Interviewer: What surface of the target does this binder cover?

Designer: It covers a helix near the N-terminus of an alphaproteobacterial inositol-1-monophosphatase, along with neighbouring strands and loops. All structures and binding outcomes for this 70-residue minibinder are computed, not measured.

Interviewer: The target sequence is: MTVGLPPSLKVEALIREVAAAEIMPRWKSLSSDEKWEKRPGSVVTAADLAAEKILAQELPALLSNSVVVGEEMIESDPDLLGLLDNDAPVWVLDPVDGTSNFAKGSSDFGVMVALVLKRKTIAGWIFRPVDDDIYTCELGAGSFLNGERLEISPSPRLLADMEGSLGGYLRRKTDLPSNFSRVTSTHCIAVDYCALVIGEIHFAHYRGVRAWDHAAGWLLHSEAGGYNRCLDDSEYLAGKPGQGGILLATDREAWEMLRDPIQNALRAFK

The starting binder is: SEAKAKSALLREVFDLVDKGDKDGAVKAIRDAIAKNPKLKKLMKDIALRPLEDLRGTDGTYALAIREALQ

Predicted complex (target, then binder):
Amino acid sequence: MTVGLPPSLKVEALIREVAAAEIMPRWKSLSSDEKWEKRPGSVVTAADLAAEKILAQELPALLSNSVVVGEEMIESDPDLLGLLDNDAPVWVLDPVDGTSNFAKGSSDFGVMVALVLKRKTIAGWIFRPVDDDIYTCELGAGSFLNGERLEISPSPRLLADMEGSLGGYLRRKTDLPSNFSRVTSTHCIAVDYCALVIGEIHFAHYRGVRAWDHAAGWLLHSEAGGYNRCLDDSEYLAGKPGQGGILLATDREAWEMLRDPIQNALRAFK
Amino acid sequence: SEAKAKSALLREVFDLVDKGDKDGAVKAIRDAIAKNPKLKKLMKDIALRPLEDLRGTDGTYALAIREALQ
């Protein structure tokens, strides 16, 4: 039986509605009882919980037999990750990616929604509410910003001319950043994926590749013509990544140039 | 807020088209843009999507929006 895709404009409208109702009214307006740490350095707000609840209630109506998992749902019941192995389509949510930035009043946050079948993303949405920019992708059909097709251009052919995003360990604890023109961290995976597909950065690497952080962005980058694989040269699969984390680059040549320096930096610490 | 105005317009337009009231949807779009010209960009972004890239009912929504912008 063929799994159909939902109408993208309906999904987009729901994401916009949730952001307008539950996310944006709290941006720069959170009370102290609307934010807390679930672990040291891991912030959650009332916006995350409210947005996840509404999306989980409403998304299944857009695709029959679909189920929803979100970051906070999985925190409460880790067995929900097992749904990614089932034949049913799974909506994977990160309603406020970049929660710490959101809580501080930064604009560097986004809403991420992926539709996943057998651990492979088949459709994805990243919404930047402050910019009013929606990024969309469908497997085999391309990636779009506000309906305009995206195509990633090749990076510079020298590492010293590349700009990218690295996780905290590589950025702060190794000499790897000195190889590049600029290494940034927005502390927001959604913002990094948007930056990759519009050419603002040429690469990104993440050691942690949780499904809600990467499922949508993986497809968005891939369908925009980017080249990405885990460092062990395996394809990213939601909830079952390969070794070394995911490396995203503009093309295969750039990926191959980046792979060894990144692997060496990760291994230099015995 | 502008974000709420945008989401409210999309909901109204999609509901009207789903009921088969395309003329009502066209009027709703035109009236909303007349009151708040900032809504035009959202409508234009949808209208410019190639119909071959739209699935299911999305094509019907885009056609109503294209008519409203003519």

Each candidate is compared with the best design so far. What does the replacement K4R do to binding?

Designer: Predicted binding is about the same. Lys4, in the binder's first helix, rests against target Ala20, while arginine only brushes target Ala20, Ala21 and Pro25. None offers a charged partner, and Lys4 stays.

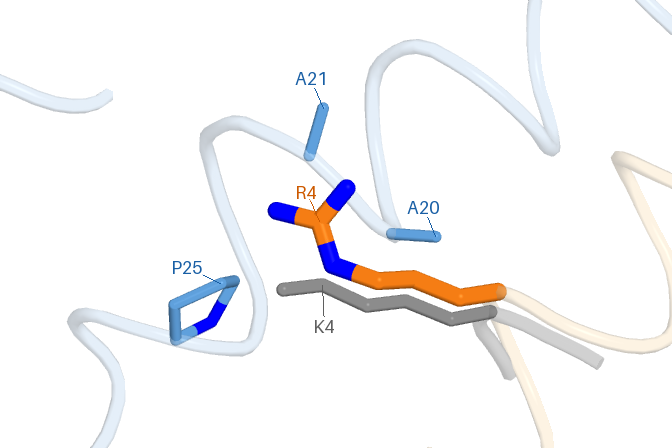
K4R beside target Ala20, Ala21 and Pro25, with the old side chain gray, the new one orange and target residues blue. Here and below, any dashes link polar atoms that lie close in one sampled model; only those that persist from model to model count as bonds in the text.

Interviewer: Does R11V reduce affinity for the target?

Designer: Yes, predicted affinity falls sharply. Binder Arg11, in the first helix, forms a salt bridge with target Glu17. Valine is short and uncharged and hardly reaches that glutamate, so the lost pairing is the likely cause.

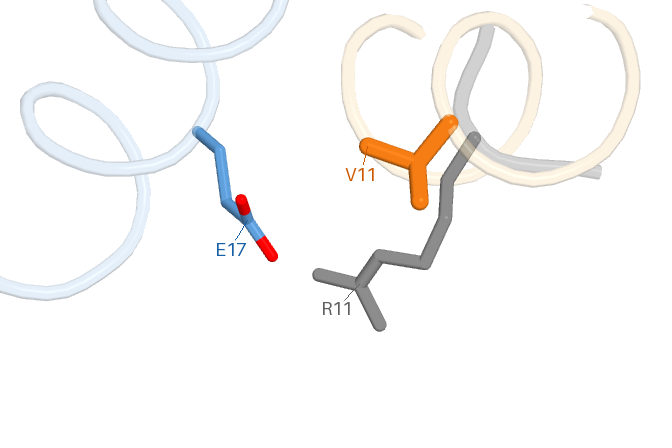
R11V beside target Glu17.

Interviewer: Would R49N be a step backward?

Designer: Yes, modelled binding is far worse. From a binder loop, Arg49 forms a salt bridge with target Glu12 and lies against target Gly147. Asparagine lacks that reach and charge, though this candidate has no reliable pose to inspect.

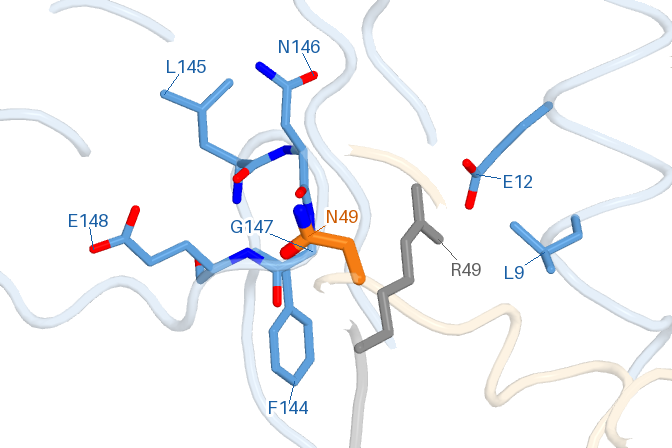
R49N laid onto the earlier design's pose, near target Glu12, Phe144 and Gly147.

Interviewer: How would you summarise the effect of D58V?

Designer: Greatly reduced binding is predicted. Asp58, in the binder's fourth helix, sits against target Pro7, Ser8 and Leu9 and hydrogen-bonds to the backbone of the last two, where the target helix begins. Valine's side chain cannot make those bonds, which may be why the binder's placement becomes uncertain.

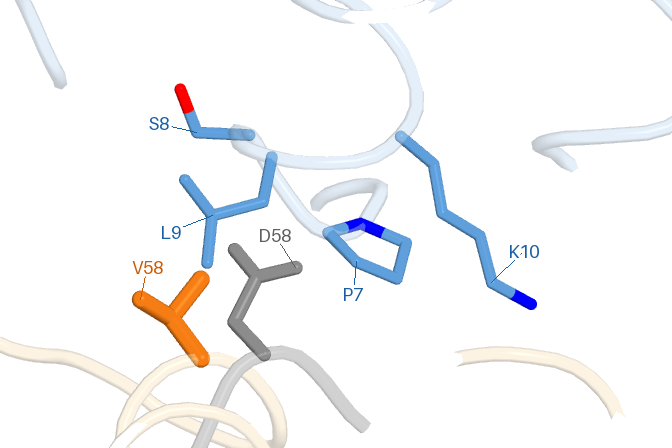
D58V beside target Pro7, Ser8, Leu9 and Lys10.

Interviewer: Does R55Y lower affinity?

Designer: Yes, by a wide margin in the prediction. Binder Arg55, a loop residue, touches target Leu5 and pairs with target Glu138. Tyrosine offers bulk without positive charge, a plausible problem, but no dependable arrangement emerges to show its contacts.

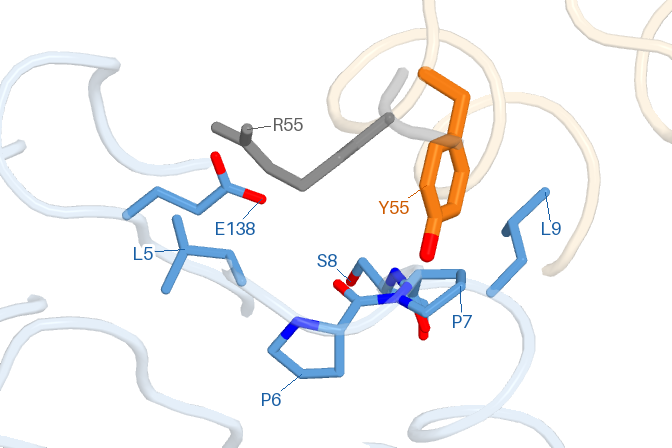
R55Y laid onto the earlier design's pose, near target Leu5 and Glu138.

Interviewer: Would R49G set the binder back?

Designer: Yes, expected binding worsens greatly, and the binder cannot be placed with confidence. Glycine removes the side chain that reaches target Glu12 and Gly147, and it may also loosen the binder's loop.

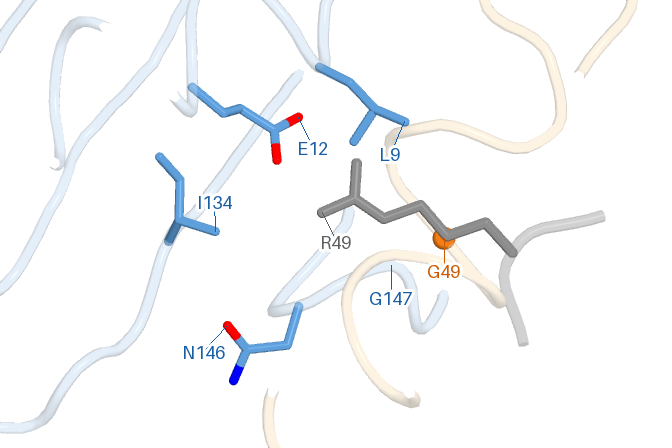
R49G laid onto the earlier design's pose, near target Leu9, Glu12 and Gly147.

Interviewer: What is the consequence of L42P?

Designer: Weaker predicted binding. Leu42, in the binder's third helix, only grazes target Arg16, and proline makes no lasting contact. Elsewhere, binder Ala3 and Lys4 lose their packing against target Ala20, as does binder Lys6 against target Asp132. Binder Tyr61 gains contact with target Pro7, but binder Arg49 nears the similarly charged target Arg16. Leucine may be supporting the binder's own helical arrangement.

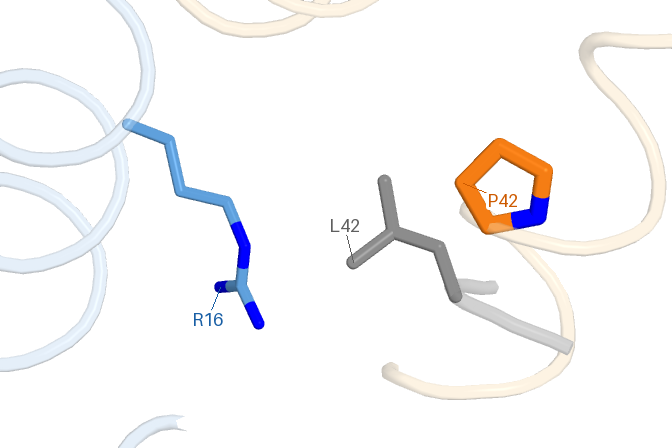
L42P beside target Arg16.

Interviewer: Does D58Q cost any affinity?

Designer: Yes, computed affinity drops. Glutamine keeps the packing against target Pro7, Ser8 and Leu9 and both backbone hydrogen bonds, so the contacts do not explain it. One possibility is that aspartate's negative charge suits the partially positive start of the target helix.

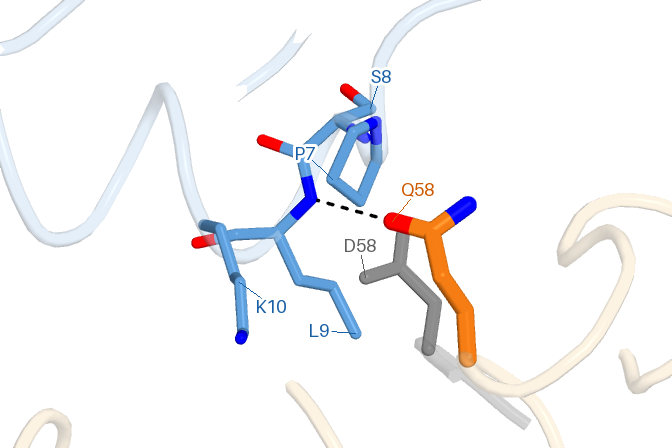
D58Q beside target Pro7, Ser8 and Leu9.

Interviewer: Would R49S be a move backward?

Designer: Yes, a large one in the model, with no trustworthy pose. Serine is polar, but small and neutral. As with asparagine and glycine at this loop position, losing the salt bridge to target Glu12 is the simplest reading.

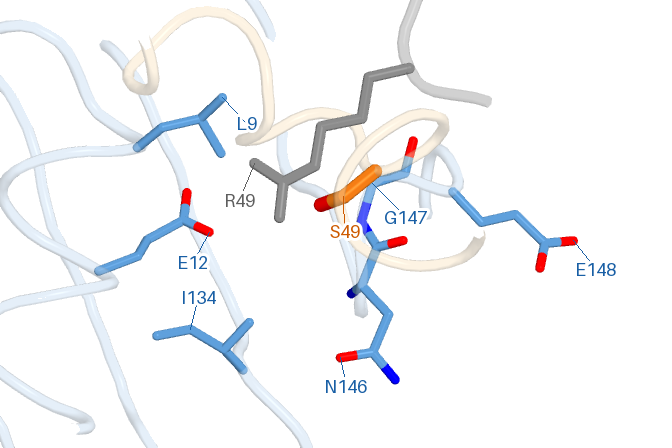
R49S laid onto the earlier design's pose, near target Glu12, Asn146 and Gly147.

Interviewer: Sum up what L48K does to binding.

Designer: It enhances predicted binding. Leu48, in the binder's third helix, has no consistent contact with the target. Lysine lies against Glu148 in a target loop and forms a salt bridge with it, apparently putting an idle position to work. This candidate becomes the best design so far.

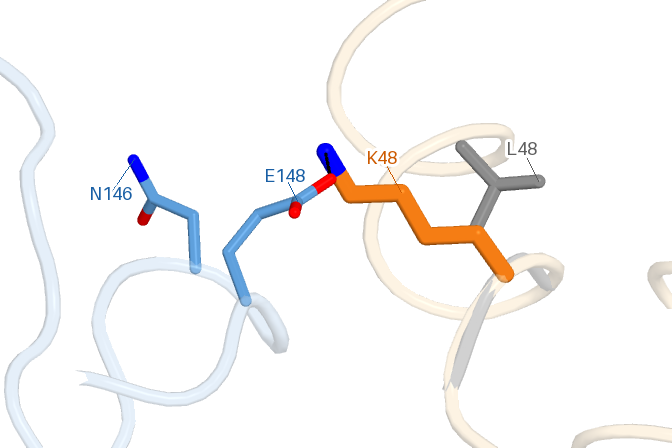
L48K beside target Asn146 and Glu148.

Interviewer: On that background, does L42Q reduce affinity?

Designer: Yes, the predicted loss is large. Glutamine gives up leucine's faint contact with target Arg16, and the binder's first helix again loses packing against target Ala20 and Asp132. Binder Ser7 gains a hydrogen bond to target Glu17 and binder Phe14 meets target Lys10, but binder Lys6 approaches the positive target Arg16. Such scattered shifts suggest that a polar residue here disturbs the binder's own packing.

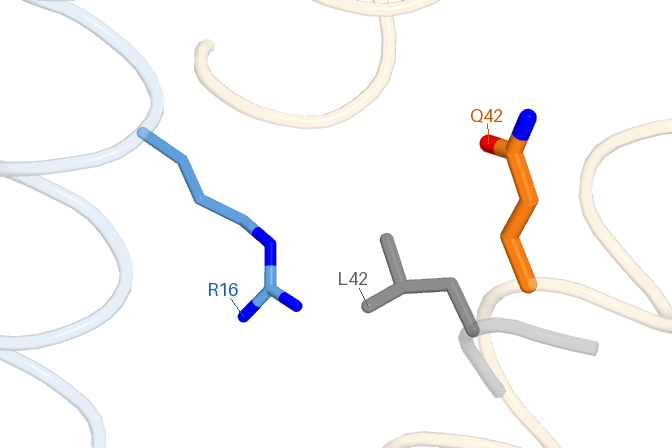
L42Q beside target Arg16.

Interviewer: Would D58N be a step back?

Designer: Yes, modelled binding is much worse. Asparagine still touches target Pro7 and Leu9 and bonds to the backbone of target Ser8 and Leu9. Binder Phe14 and Lys48 gain contacts with target Lys10 and Gly147 respectively, but binder Arg55 loses both target Leu5 and Glu138. Since asparagine is nearly aspartate's shape, the charge seems to matter, perhaps partly for positioning that arginine.

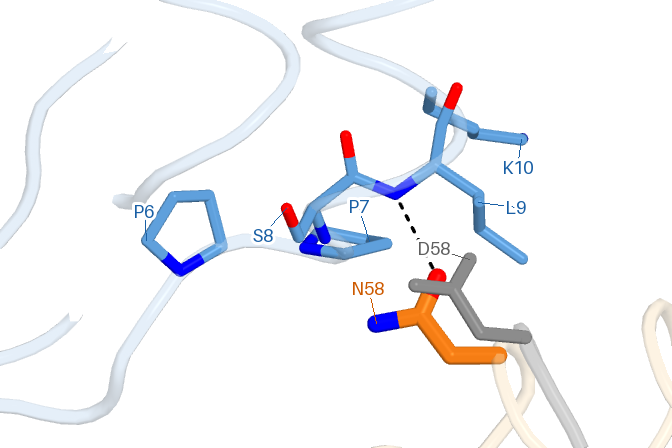
D58N beside target Pro7, Ser8 and Leu9.

Interviewer: What is the binding consequence of Y61T?

Designer: Binding is predicted to improve. Tyr61, in the binder's fourth helix, leans on target Lys10, whereas threonine just brushes target Leu9. Binder Phe14 now meets target Lys10, and binder Lys48 meets target Gly147. Against that, binder Ala3 leaves target Ala20, and binder Lys6 loses packing with target Asp132 and nears target Arg16. A smaller side chain may let the binder settle differently, but these mixed changes give no clear cause. Y61T is carried forward with L48K.

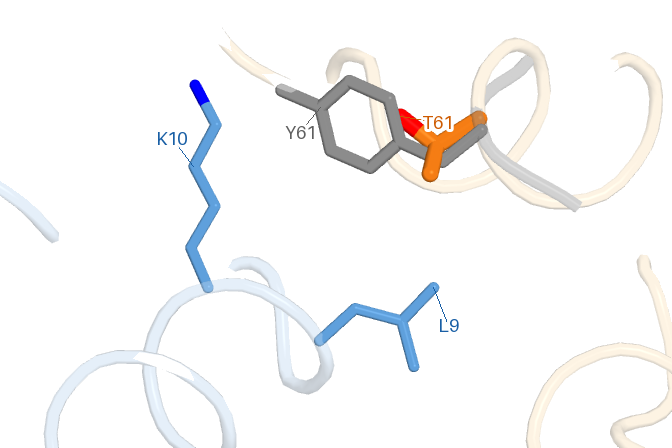
Y61T beside target Leu9 and Lys10.

Interviewer: Does R55W weaken affinity?

Designer: Yes, expected affinity declines. Tryptophan keeps the binder loop's contact with target Leu5 but loses the salt bridge to target Glu138. Together with the tyrosine result, this suggests that an aromatic ring cannot stand in for the charge.

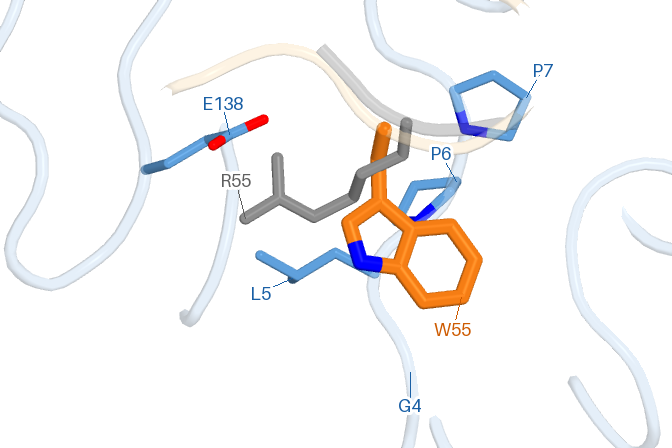
R55W beside target Leu5 and Glu138.

Interviewer: Would K4S be a step backward?

Designer: No, the prediction is more like standing still. In this design, lysine and serine alike only skim target Ala20, so this end of the binder's first helix seems to contribute little. Lys4 stays.

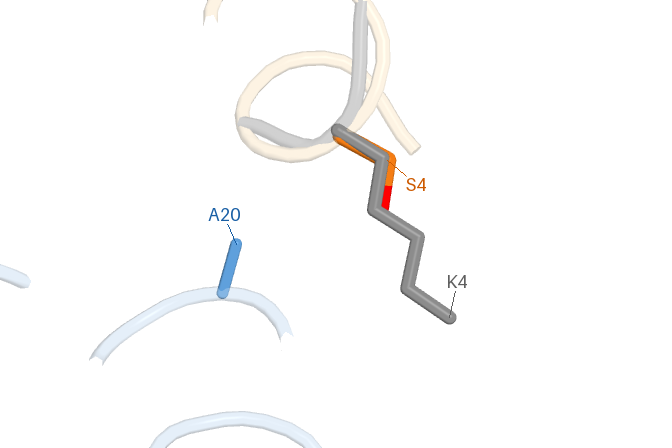
K4S beside target Ala20.

Interviewer: How would you sum up S7V?

Designer: Stronger binding is predicted. Ser7, in the binder's first helix, contacts target Glu17, while valine fits against both Arg16 and Glu17 on the target helix. Its branched, nonpolar side chain probably suits the carbon stems of those charged residues. Binder Arg49 also gains a hydrogen bond to target Ser8. S7V joins the best design so far.

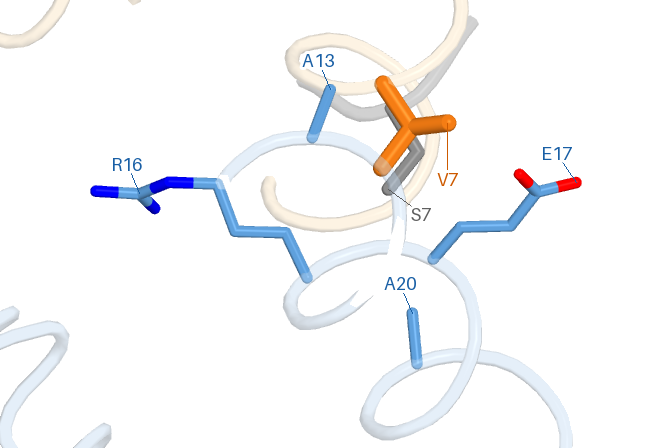
S7V beside target Ala13, Arg16, Glu17 and Ala20.

Interviewer: Does L42K reduce affinity?

Designer: Yes, computed affinity falls steeply, and no convincing pose remains. Where leucine lightly touches target Arg16, lysine could bring repulsion. Since neutral proline and glutamine also fare poorly, lost hydrophobic support for the binder's third helix is the broader inference.

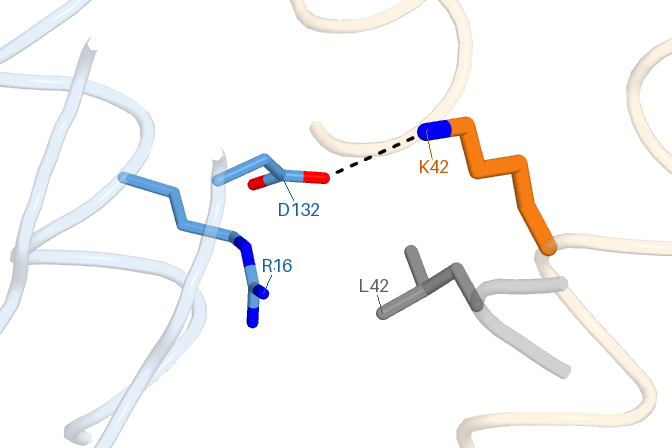
L42K beside target Arg16 and Asp132.

Interviewer: Which design comes out best overall?

Designer: The S7V/L48K/Y61T variant, which is predicted to bind far better than the start and has a confidently modelled interface. Its sequence is: SEAKAKVALLREVFDLVDKGDKDGAVKAIRDAIAKNPKLKKLMKDIAKRPLEDLRGTDGTTALAIREALQ

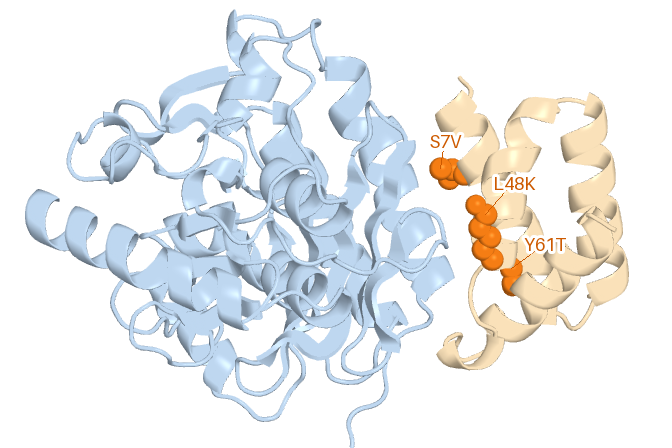
The whole final complex, with the target pale blue, the binder pale orange and the S7V/L48K/Y61T side chains as orange spheres.

Interviewer: What does this target want from a binder?

Designer: The predictions favor a largely nonpolar patch surrounded by matched charges. Binder Leu10 and Phe14 cover target Ala13, while binder Phe14, Ile46, Leu54 and Thr61 gather around target Leu9, and binder Pro50 meets target Phe144. On the binder, valine is preferred to serine at position 7, and threonine to tyrosine at 61.

Around that patch, they favor long, positive side chains: binder Arg11, Lys48, Arg49 and Arg55 pair with target Glu17, Glu148, Glu12 and Glu138 respectively. Binder Lys6 and Asp18 also pair with target Asp132 and Lys10, though no candidate tests them. At the start of the target helix, binder Asp58 is preferred even to amides that make the same hydrogen bonds.

Binder position 4 tolerates both replacements tried. What the predictions discourage is trading binder Arg11, Arg49, Arg55 or Asp58 for neutral residues, or putting proline or a polar side chain in place of binder Leu42, which appears to matter despite hardly meeting the target.